The target was a MarR family winged helix-turn-helix transcriptional regulator from Paenibacillus.

Target sequence: MSTDHKPDMPQINRALIEQIRENSARAVLFHQAIADEYGLNATDHKCLMFLSQGEGEGVTAGQLAELTGLTTGAVTSIIDRLEKAGFARREKDPNDRRKVIVRAIPEQVARIGERFRSIQDNTLKLLSRYSEQELQVILDFLQASNQMSMDEIERIHGKD

Starting binder sequence: MTIEERIKEVKELEKELKEFLKDIDPNNEIQMAQLFFKMSRLSEALYKLKTQVLEEQYEKENQ

Structure prediction before any mutation:
């Protein structure tokens, strides 16, 4: 016979709390695992994001530094990695041959997008296991949890 | 970066992602890559915020 000095929480509540913690950690690992498949780190992705915006017109290294908030030296290293990995290419500006424009290679960016769409399709399949009412409960919980976390962080560090 | 600056960054990235989602075409692979990049940035920013909050709480409790 066990004598408890503390209240025990229900088993389902303990399981949910543990899964919330695990899910947060796995979200970071998931994005890194996809990036690792292509040999790119998080800052490489940030630069590739800006290079692939719009119609893919490309930007100078200086413009990319401004867009990303990185130094020109850091951006130059990232461009070297993206070019070596086949995701970007340096080209001369047709209106100013002294300028170098960096462009994303659309076919290579599209491969990342295709992979991510396939993963999203698997997520949709997982969601299909639940009724609309069950999904609404999950959504409500996730939204409330996100708000509670931000509110508590702000209380600790931002409000007097 | 301070925790306040990290909170601001997370909020800006969330706003950017929300605006991007309004017009996304899931059959456009370039847009899907953009979605992945934006989600990856947000996930990393959230991780860094959570890590720093925990580190500062630990330092307070052990002073």
């Amino acid at each position: 016979m066990s004598t408890d000095h503390k209240p025990d929480m229900p088993q389902i509540n303990r399981a949910l709390i543990e899964q919330i913690r695990e899910n947060s950690a796995r979200a970071v690992l998931f994005h890194q695992a996809i990036a690792d498949e292509y040999g790119l780190n998080a800052t490489d992705h940030k630069c590739l994001m800006f290079l692939s915006q719009g119609e893919g017109e490309g930007v100078t290294a200086g413009q990319l530094a401004e867009l990303t908030g990185l130094t020109t030296g850091a951006v130059t290293s990232i461009i070297d990695r993206l070019e070596k990995a086949g995701f970007a290419r340096r080209e001369k500006d047709p209106n100013d041959r002294r300028k170098v424009i960096v462009r994303a290679i659309p076919e290579q960016v599209a491969r990342i997008g295709e992979r991510f769409r396939s993963i999203q399709d698997n997520t949709l399949k997982l969601l299909s296991r639940y009724s609309e009412q069950e999904l609404q409960v999950i959504l409500d919980f996730l939204q409330a949890s996100n708000q509670m976390s931000m509110d508590e962080i702000e209380r600790i560090h931002g409000k007097d | 970066m301070t925790i306040e600056e990290r909170i601001k960054e997370v909020k800006e990235l969330e706003k950017e992602l929300k605006e991007f989602l309004k017009d996304i075409d899931p059959n456009n692979e370039i847009q899907m890559a953009q979605l992945f990049f934006k989600m990856s940035r947000l996930s990393e920013a959230l991780y860094k915020l959570k890590t720093q909050v925990l580190e500062e709480q630990y330092e307070k409790e052990n002073q």

All structures and binding effects described here were computed rather than measured.

The first round, S40->Y/R41->L, was predicted to favor binding, and this variant became the working design. Both positions lay on the binder's second helix. S40 had touched only the target's H31, whereas tyrosine also reached A35, A42 and H45. Leucine kept the arginine's packing against target K46 and M49 without placing a positive charge beside K46. Fuller packing and relief of repulsion may both have helped.

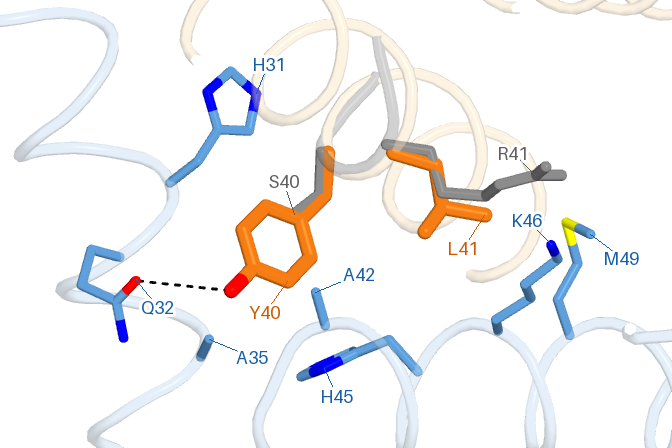
S40->Y/R41->L near target H31, A35, A42, H45, K46 and M49, with old side chains gray, new ones orange and target residues blue. Each close-up shows one of several predicted models, with close polar atoms joined by dashes; the description keeps to bonds found in a majority of the models.

With F36->Y/S43->E, the binder was predicted to hold the target more firmly, and both substitutions were kept. Y36 retained the aromatic packing against target I34, H45, I112 and F116, traded H31 for Y38, and hydrogen-bonded to H45. E43 added a hydrogen bond to target H31, which serine had merely touched. Pairing these histidines with polar partners plausibly contributed.

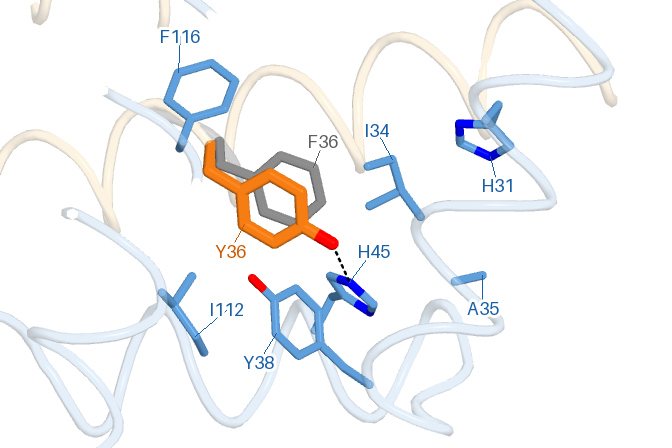
F36->Y among target H31, I34, Y38, H45, I112 and F116.

Introduced into the working design, I3->V/E29->L/L35->I strengthened predicted binding and was carried forward. L29, early in the second helix, gave up a salt bridge to target R117 but packed against that residue, A110 and E114. V3 and I35 preserved contacts with target H157 and F116, respectively. Elsewhere, binder E4 gained a hydrogen bond to H157, N27 gained one to R117, and V10 met target M150. No single substitution could be credited.

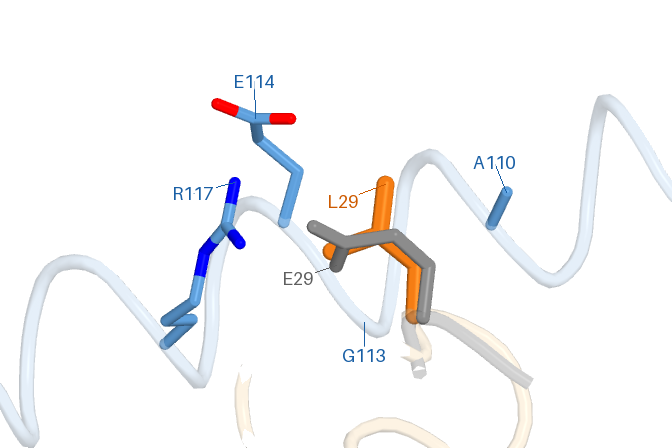
E29->L beside target A110, G113, E114 and R117.

After M32->R/E44->D, the modelled binder held on far more loosely than the working design, which was retained. Methionine had lain against target G113, F116 and R117. Arginine hydrogen-bonded to Q120 but left F116, and binder P26, N27 and L29 all lost contact with R117, perhaps through repulsion between the arginines. Position 44 only grazed the target in either form.

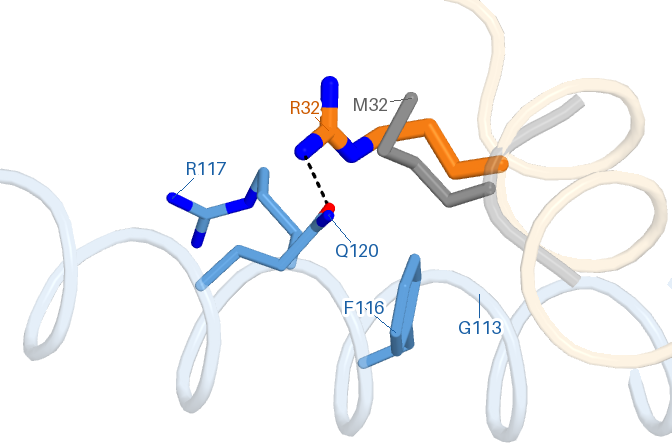
M32->R beside target G113, F116, R117 and Q120.

The next round, Y40->L/E56->D, was unfavorable for predicted binding and was discarded. Leucine touched target H45 but no longer reached A35 or A42, and binder Y36 lost its hold on H45. Since position 56 remained peripheral, the missing ring was the likelier cause.

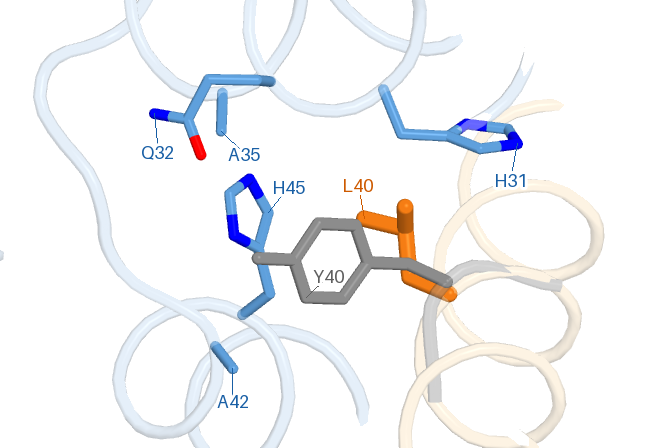
Y40->L near target A35, A42 and H45.

With V3->S/Y36->D/E56->S, the computed grip was much weaker, and the working design stood. Aspartate kept only target F116 among the tyrosine's partners, putting a short, charged side chain in largely nonpolar surroundings. On the first helix, S3 scarcely reached target H157 and E4 lost its hydrogen bond there. S56 made no lasting contact.

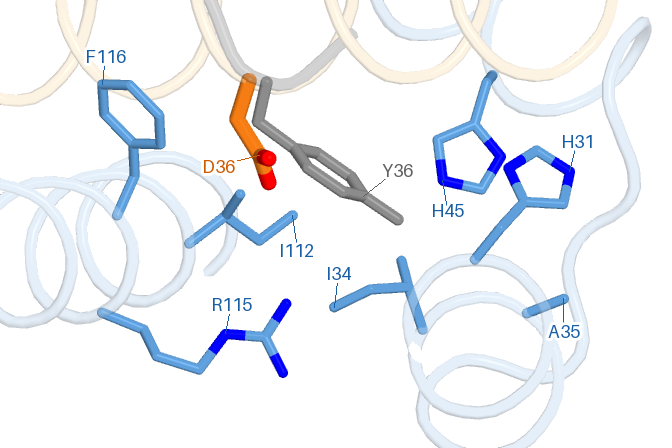
Y36->D near target I34, H45, I112 and F116.

Swapped into the working design, Y36->W/L41->Q sharply impaired predicted binding and was dropped. Tryptophan still packed on target I34, I112 and F116 and reached H31, but lost H45 altogether. Glutamine touched target K46 but not M49, whose backbone also lost its hydrogen bond to binder Q34. A larger ring was apparently no guarantee of fit, although glutamine may have shared the cost.

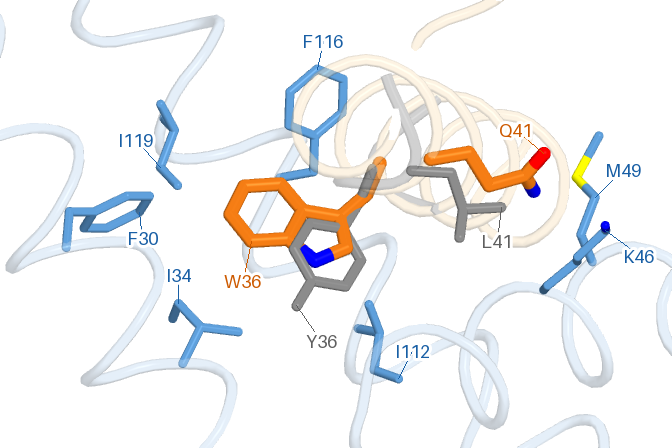
Y36->W/L41->Q near target I34, K46, M49, I112 and F116.

After N27->W/K60->N, predicted binding fell far below that of the working design, and neither substitution was kept. N27, in the loop between the binder's helices, had hydrogen-bonded to target R117, while K60, near the C-terminus, had formed a salt bridge with target D160. The variant could not be placed reliably, so its own contacts offered no explanation.

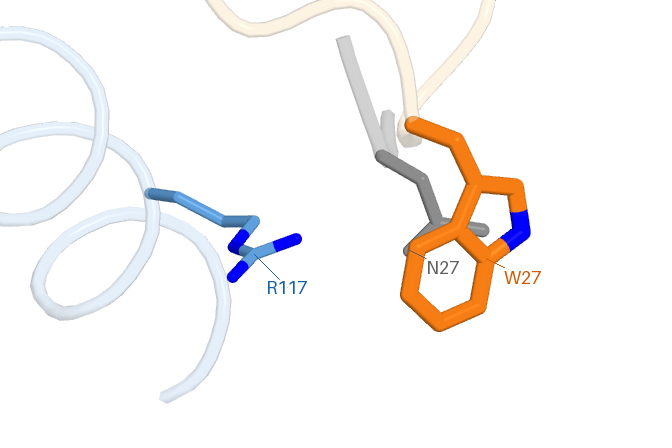
N27->W beside target R117, with the variant laid onto the earlier design's pose.

For L29->V/Y36->I, the predicted effect was strongly unfavorable, leaving the working design unchanged. Valine stayed against target A110 and E114 but fell short of R117. Isoleucine contacted only target F116, suggesting that hydrophobicity alone could not replace the reach and hydrogen bonding of tyrosine.

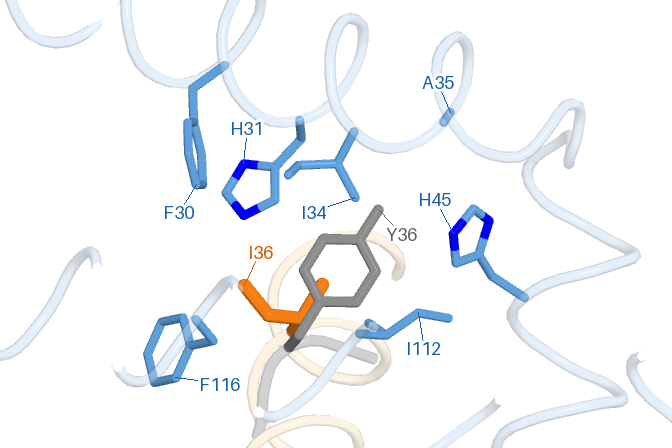
Y36->I near target I34, H45, I112 and F116.

With L29->I/Q57->Y, the binder was expected to hold less firmly, and the pair was set aside. I29 kept the leucine's partners and added target G113, while Y57 packed on target I156 as glutamine had. However, binder N27 lost its hydrogen bond to R117 and I30 left A110. Branching close to the backbone may have disturbed these neighbors.

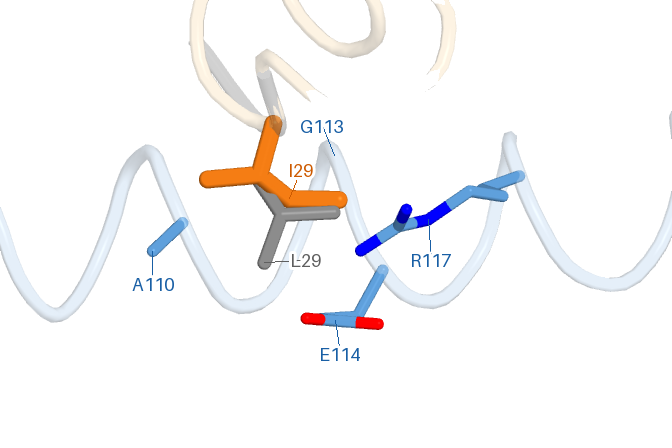
L29->I beside target A110, G113, E114 and R117.

Placed in the working design, A33->G/Q34->K weakened predicted binding and was not adopted. The alanine methyl had fitted against target V109 and I112; glycine hardly touched the target and generally destabilizes helices. Lysine exchanged the glutamine's hydrogen bonds to the target's M49 backbone and S52 for bonds to the S52 and G54 backbone. Either change could have been costly.

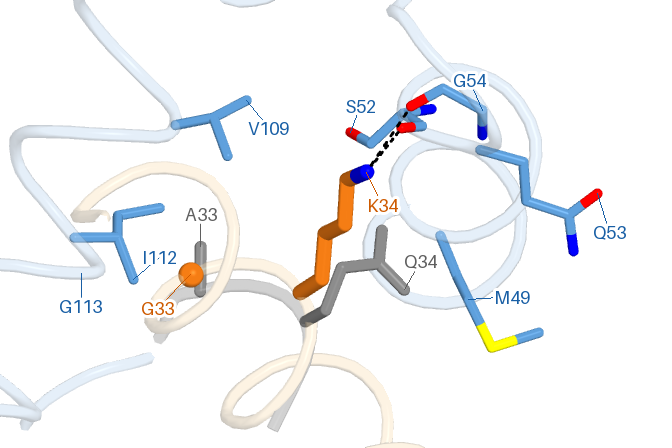
A33->G/Q34->K near target M49, S52, G54, V109 and I112.

After L29->E/M32->F/Q57->G, the modelled hold was looser than in the working design, which remained in place. E29 restored the salt bridge to target R117, and F32 added target Q120 to the methionine's partners. Glycine, however, abandoned target I156, and binder V10 left M150. These losses, or glycine's poor helix propensity, may have outweighed the gains.

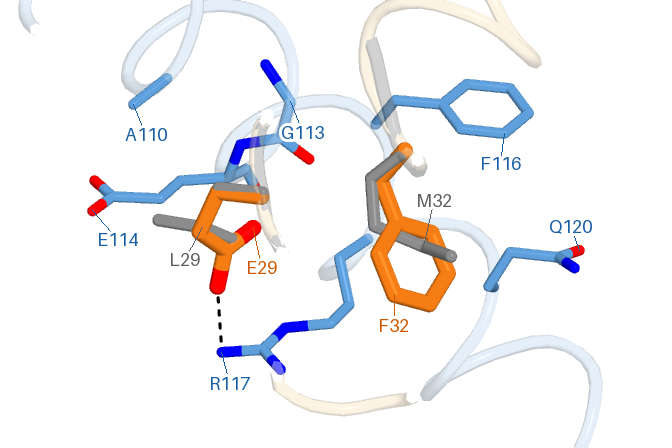
L29->E/M32->F near target E114, F116, R117 and Q120.

The combination K38->Q/L41->I/L46->Y was computed to disfavor binding and was passed over. Binder positions 38 and 46 only brushed target M49 and M150, respectively, before and after. I41 kept target K46 and M49 and added H45, while binder Q34 shifted its backbone hydrogen bond from target M49 to S52. The contacts gave no clear cause.

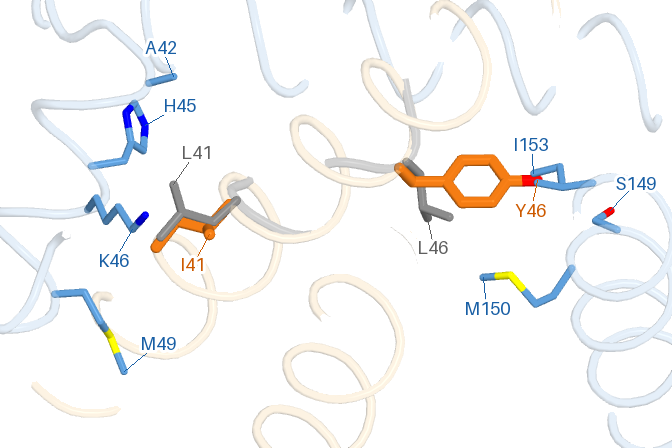
L41->I/L46->Y near target H45, K46, M49 and M150.

With I7->A/V10->A/I35->N, the binder was predicted to grip less firmly, so the working design continued. Neither first-helix alanine made steady contact, whereas V10 had packed on target M150 and I7 had grazed M150 and E154. N35 still met target F116, but an amide was probably a poorer partner for that ring than isoleucine.

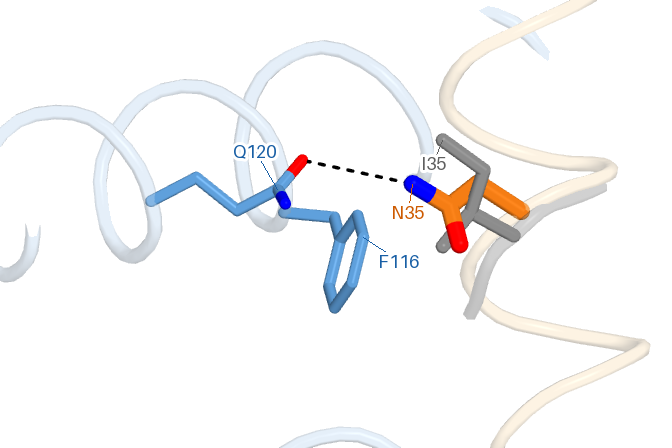
I7->A/V10->A/I35->N, shown at position 35 beside target F116 and Q120.

Swapped into the working design, I7->Y/K11->H left predicted binding about the same and was not carried forward. Unlike the barely engaged isoleucine, Y7 packed on target M150 and E154 and hydrogen-bonded to the E154 backbone. H11 forfeited the lysine's salt bridge to E154, and binder K60 lost its bridge to D160. Gains and losses seemingly cancelled.

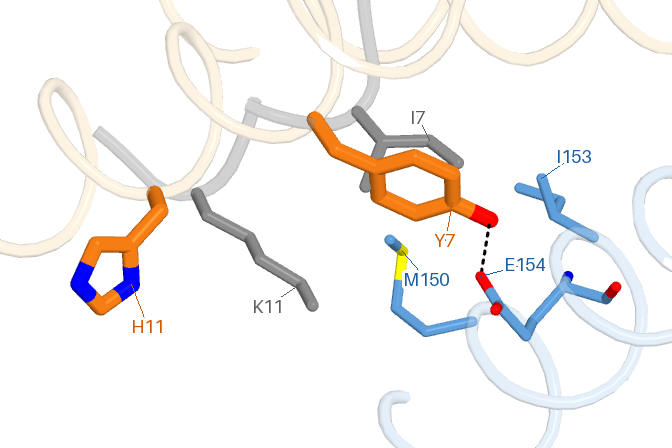
I7->Y/K11->H near target M150, I153 and E154.

After I30->D/L41->D, the computed hold was looser than that of the working design, and both were discarded. I30 had covered target P106, V109 and A110; aspartate only skimmed V109. D41 formed a salt bridge with target K46 but lost M49. The new charge pair apparently did not repay the lost nonpolar packing.

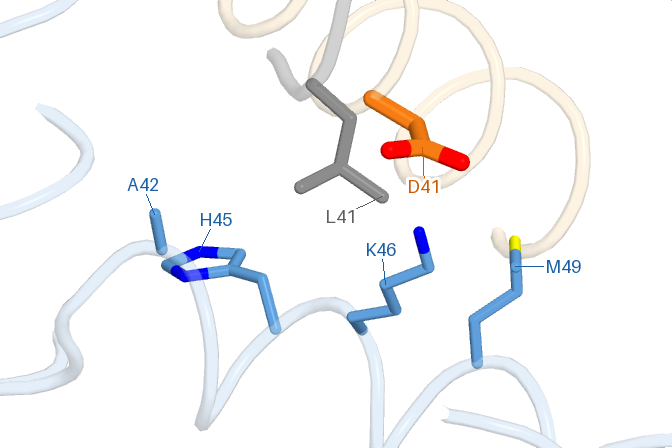
L41->D near target H45, K46 and M49.

For K38->I/K60->R, the predicted effect was markedly unfavorable, and the working design was kept. K38 had barely reached target M49, and K60 had paired with target D160, as arginine could in principle also do. No dependable binding arrangement emerged, leaving the cause unresolved.

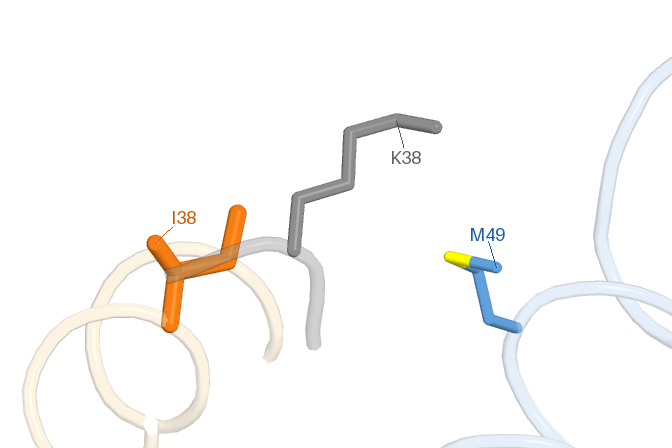
K38->I beside target M49, with the variant laid onto the earlier design's pose.

With V3->I/Y36->S/Y40->A, the modelled binder held the target less firmly and was not retained. I3 still packed on target H157, but S36 kept only F116 and A40 hardly reached H45. Removing both rings probably underlay the decline, though the contacts did not explain why it was milder than in other rounds that replaced Y36.

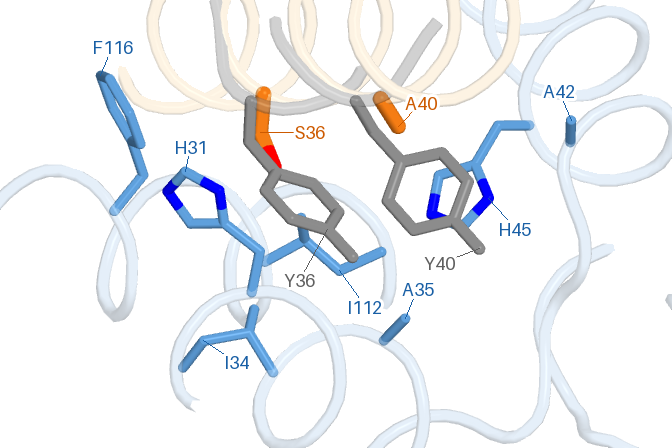
Y36->S/Y40->A near target I34, A35, A42, H45, I112 and F116.

The best design overall was the one reached in the third round, carrying I3->V/E29->L/L35->I/F36->Y/S40->Y/R41->L/S43->E. It had a confidently modelled interface and was predicted to bind far better than the starting binder.

Final sequence: MTVEERIKEVKELEKELKEFLKDIDPNNLIQMAQIYFKMYLLEEALYKLKTQVLEEQYEKENQ

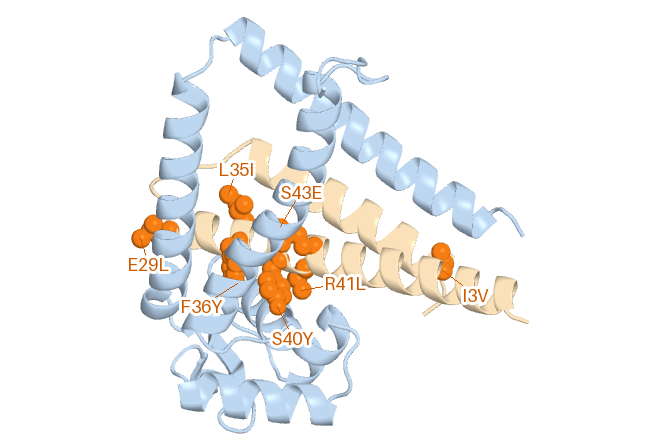
The final complex, with the target pale blue, the binder pale orange and side chains that differ from the start as orange spheres.

The predictions favored an interface built mainly on the binder's second helix, although substitutions always came in groups and individual preferences remain inferences. At its center were Y36, packing on target I34, I112 and F116 and hydrogen-bonding to H45, and Y40, spanning A35, A42 and H45. Nonpolar side chains surrounded them: binder L29, I30 and A33 along the target helix from P106 to R117, M32, I35 and M39 against F116, and F37 and L41 against M49.

Polar groups suited the margins, with binder N27 at target R117, Q34 at the M49 backbone and S52, E43 at H31, and K60 at D160. The first helix added small hydrophobic residues at 3 and 10 against target H157 and M150, along with polar contacts from E4 and K11.

The predictions disfavored variants with small, aliphatic or oversized replacements for Y36, smaller residues at 40, or glycine in the second helix. They also argued against arginine near target K46 or R117, and against trading nonpolar packing at binder positions 30, 35 and 41 for polar or charged groups, even when a salt bridge resulted.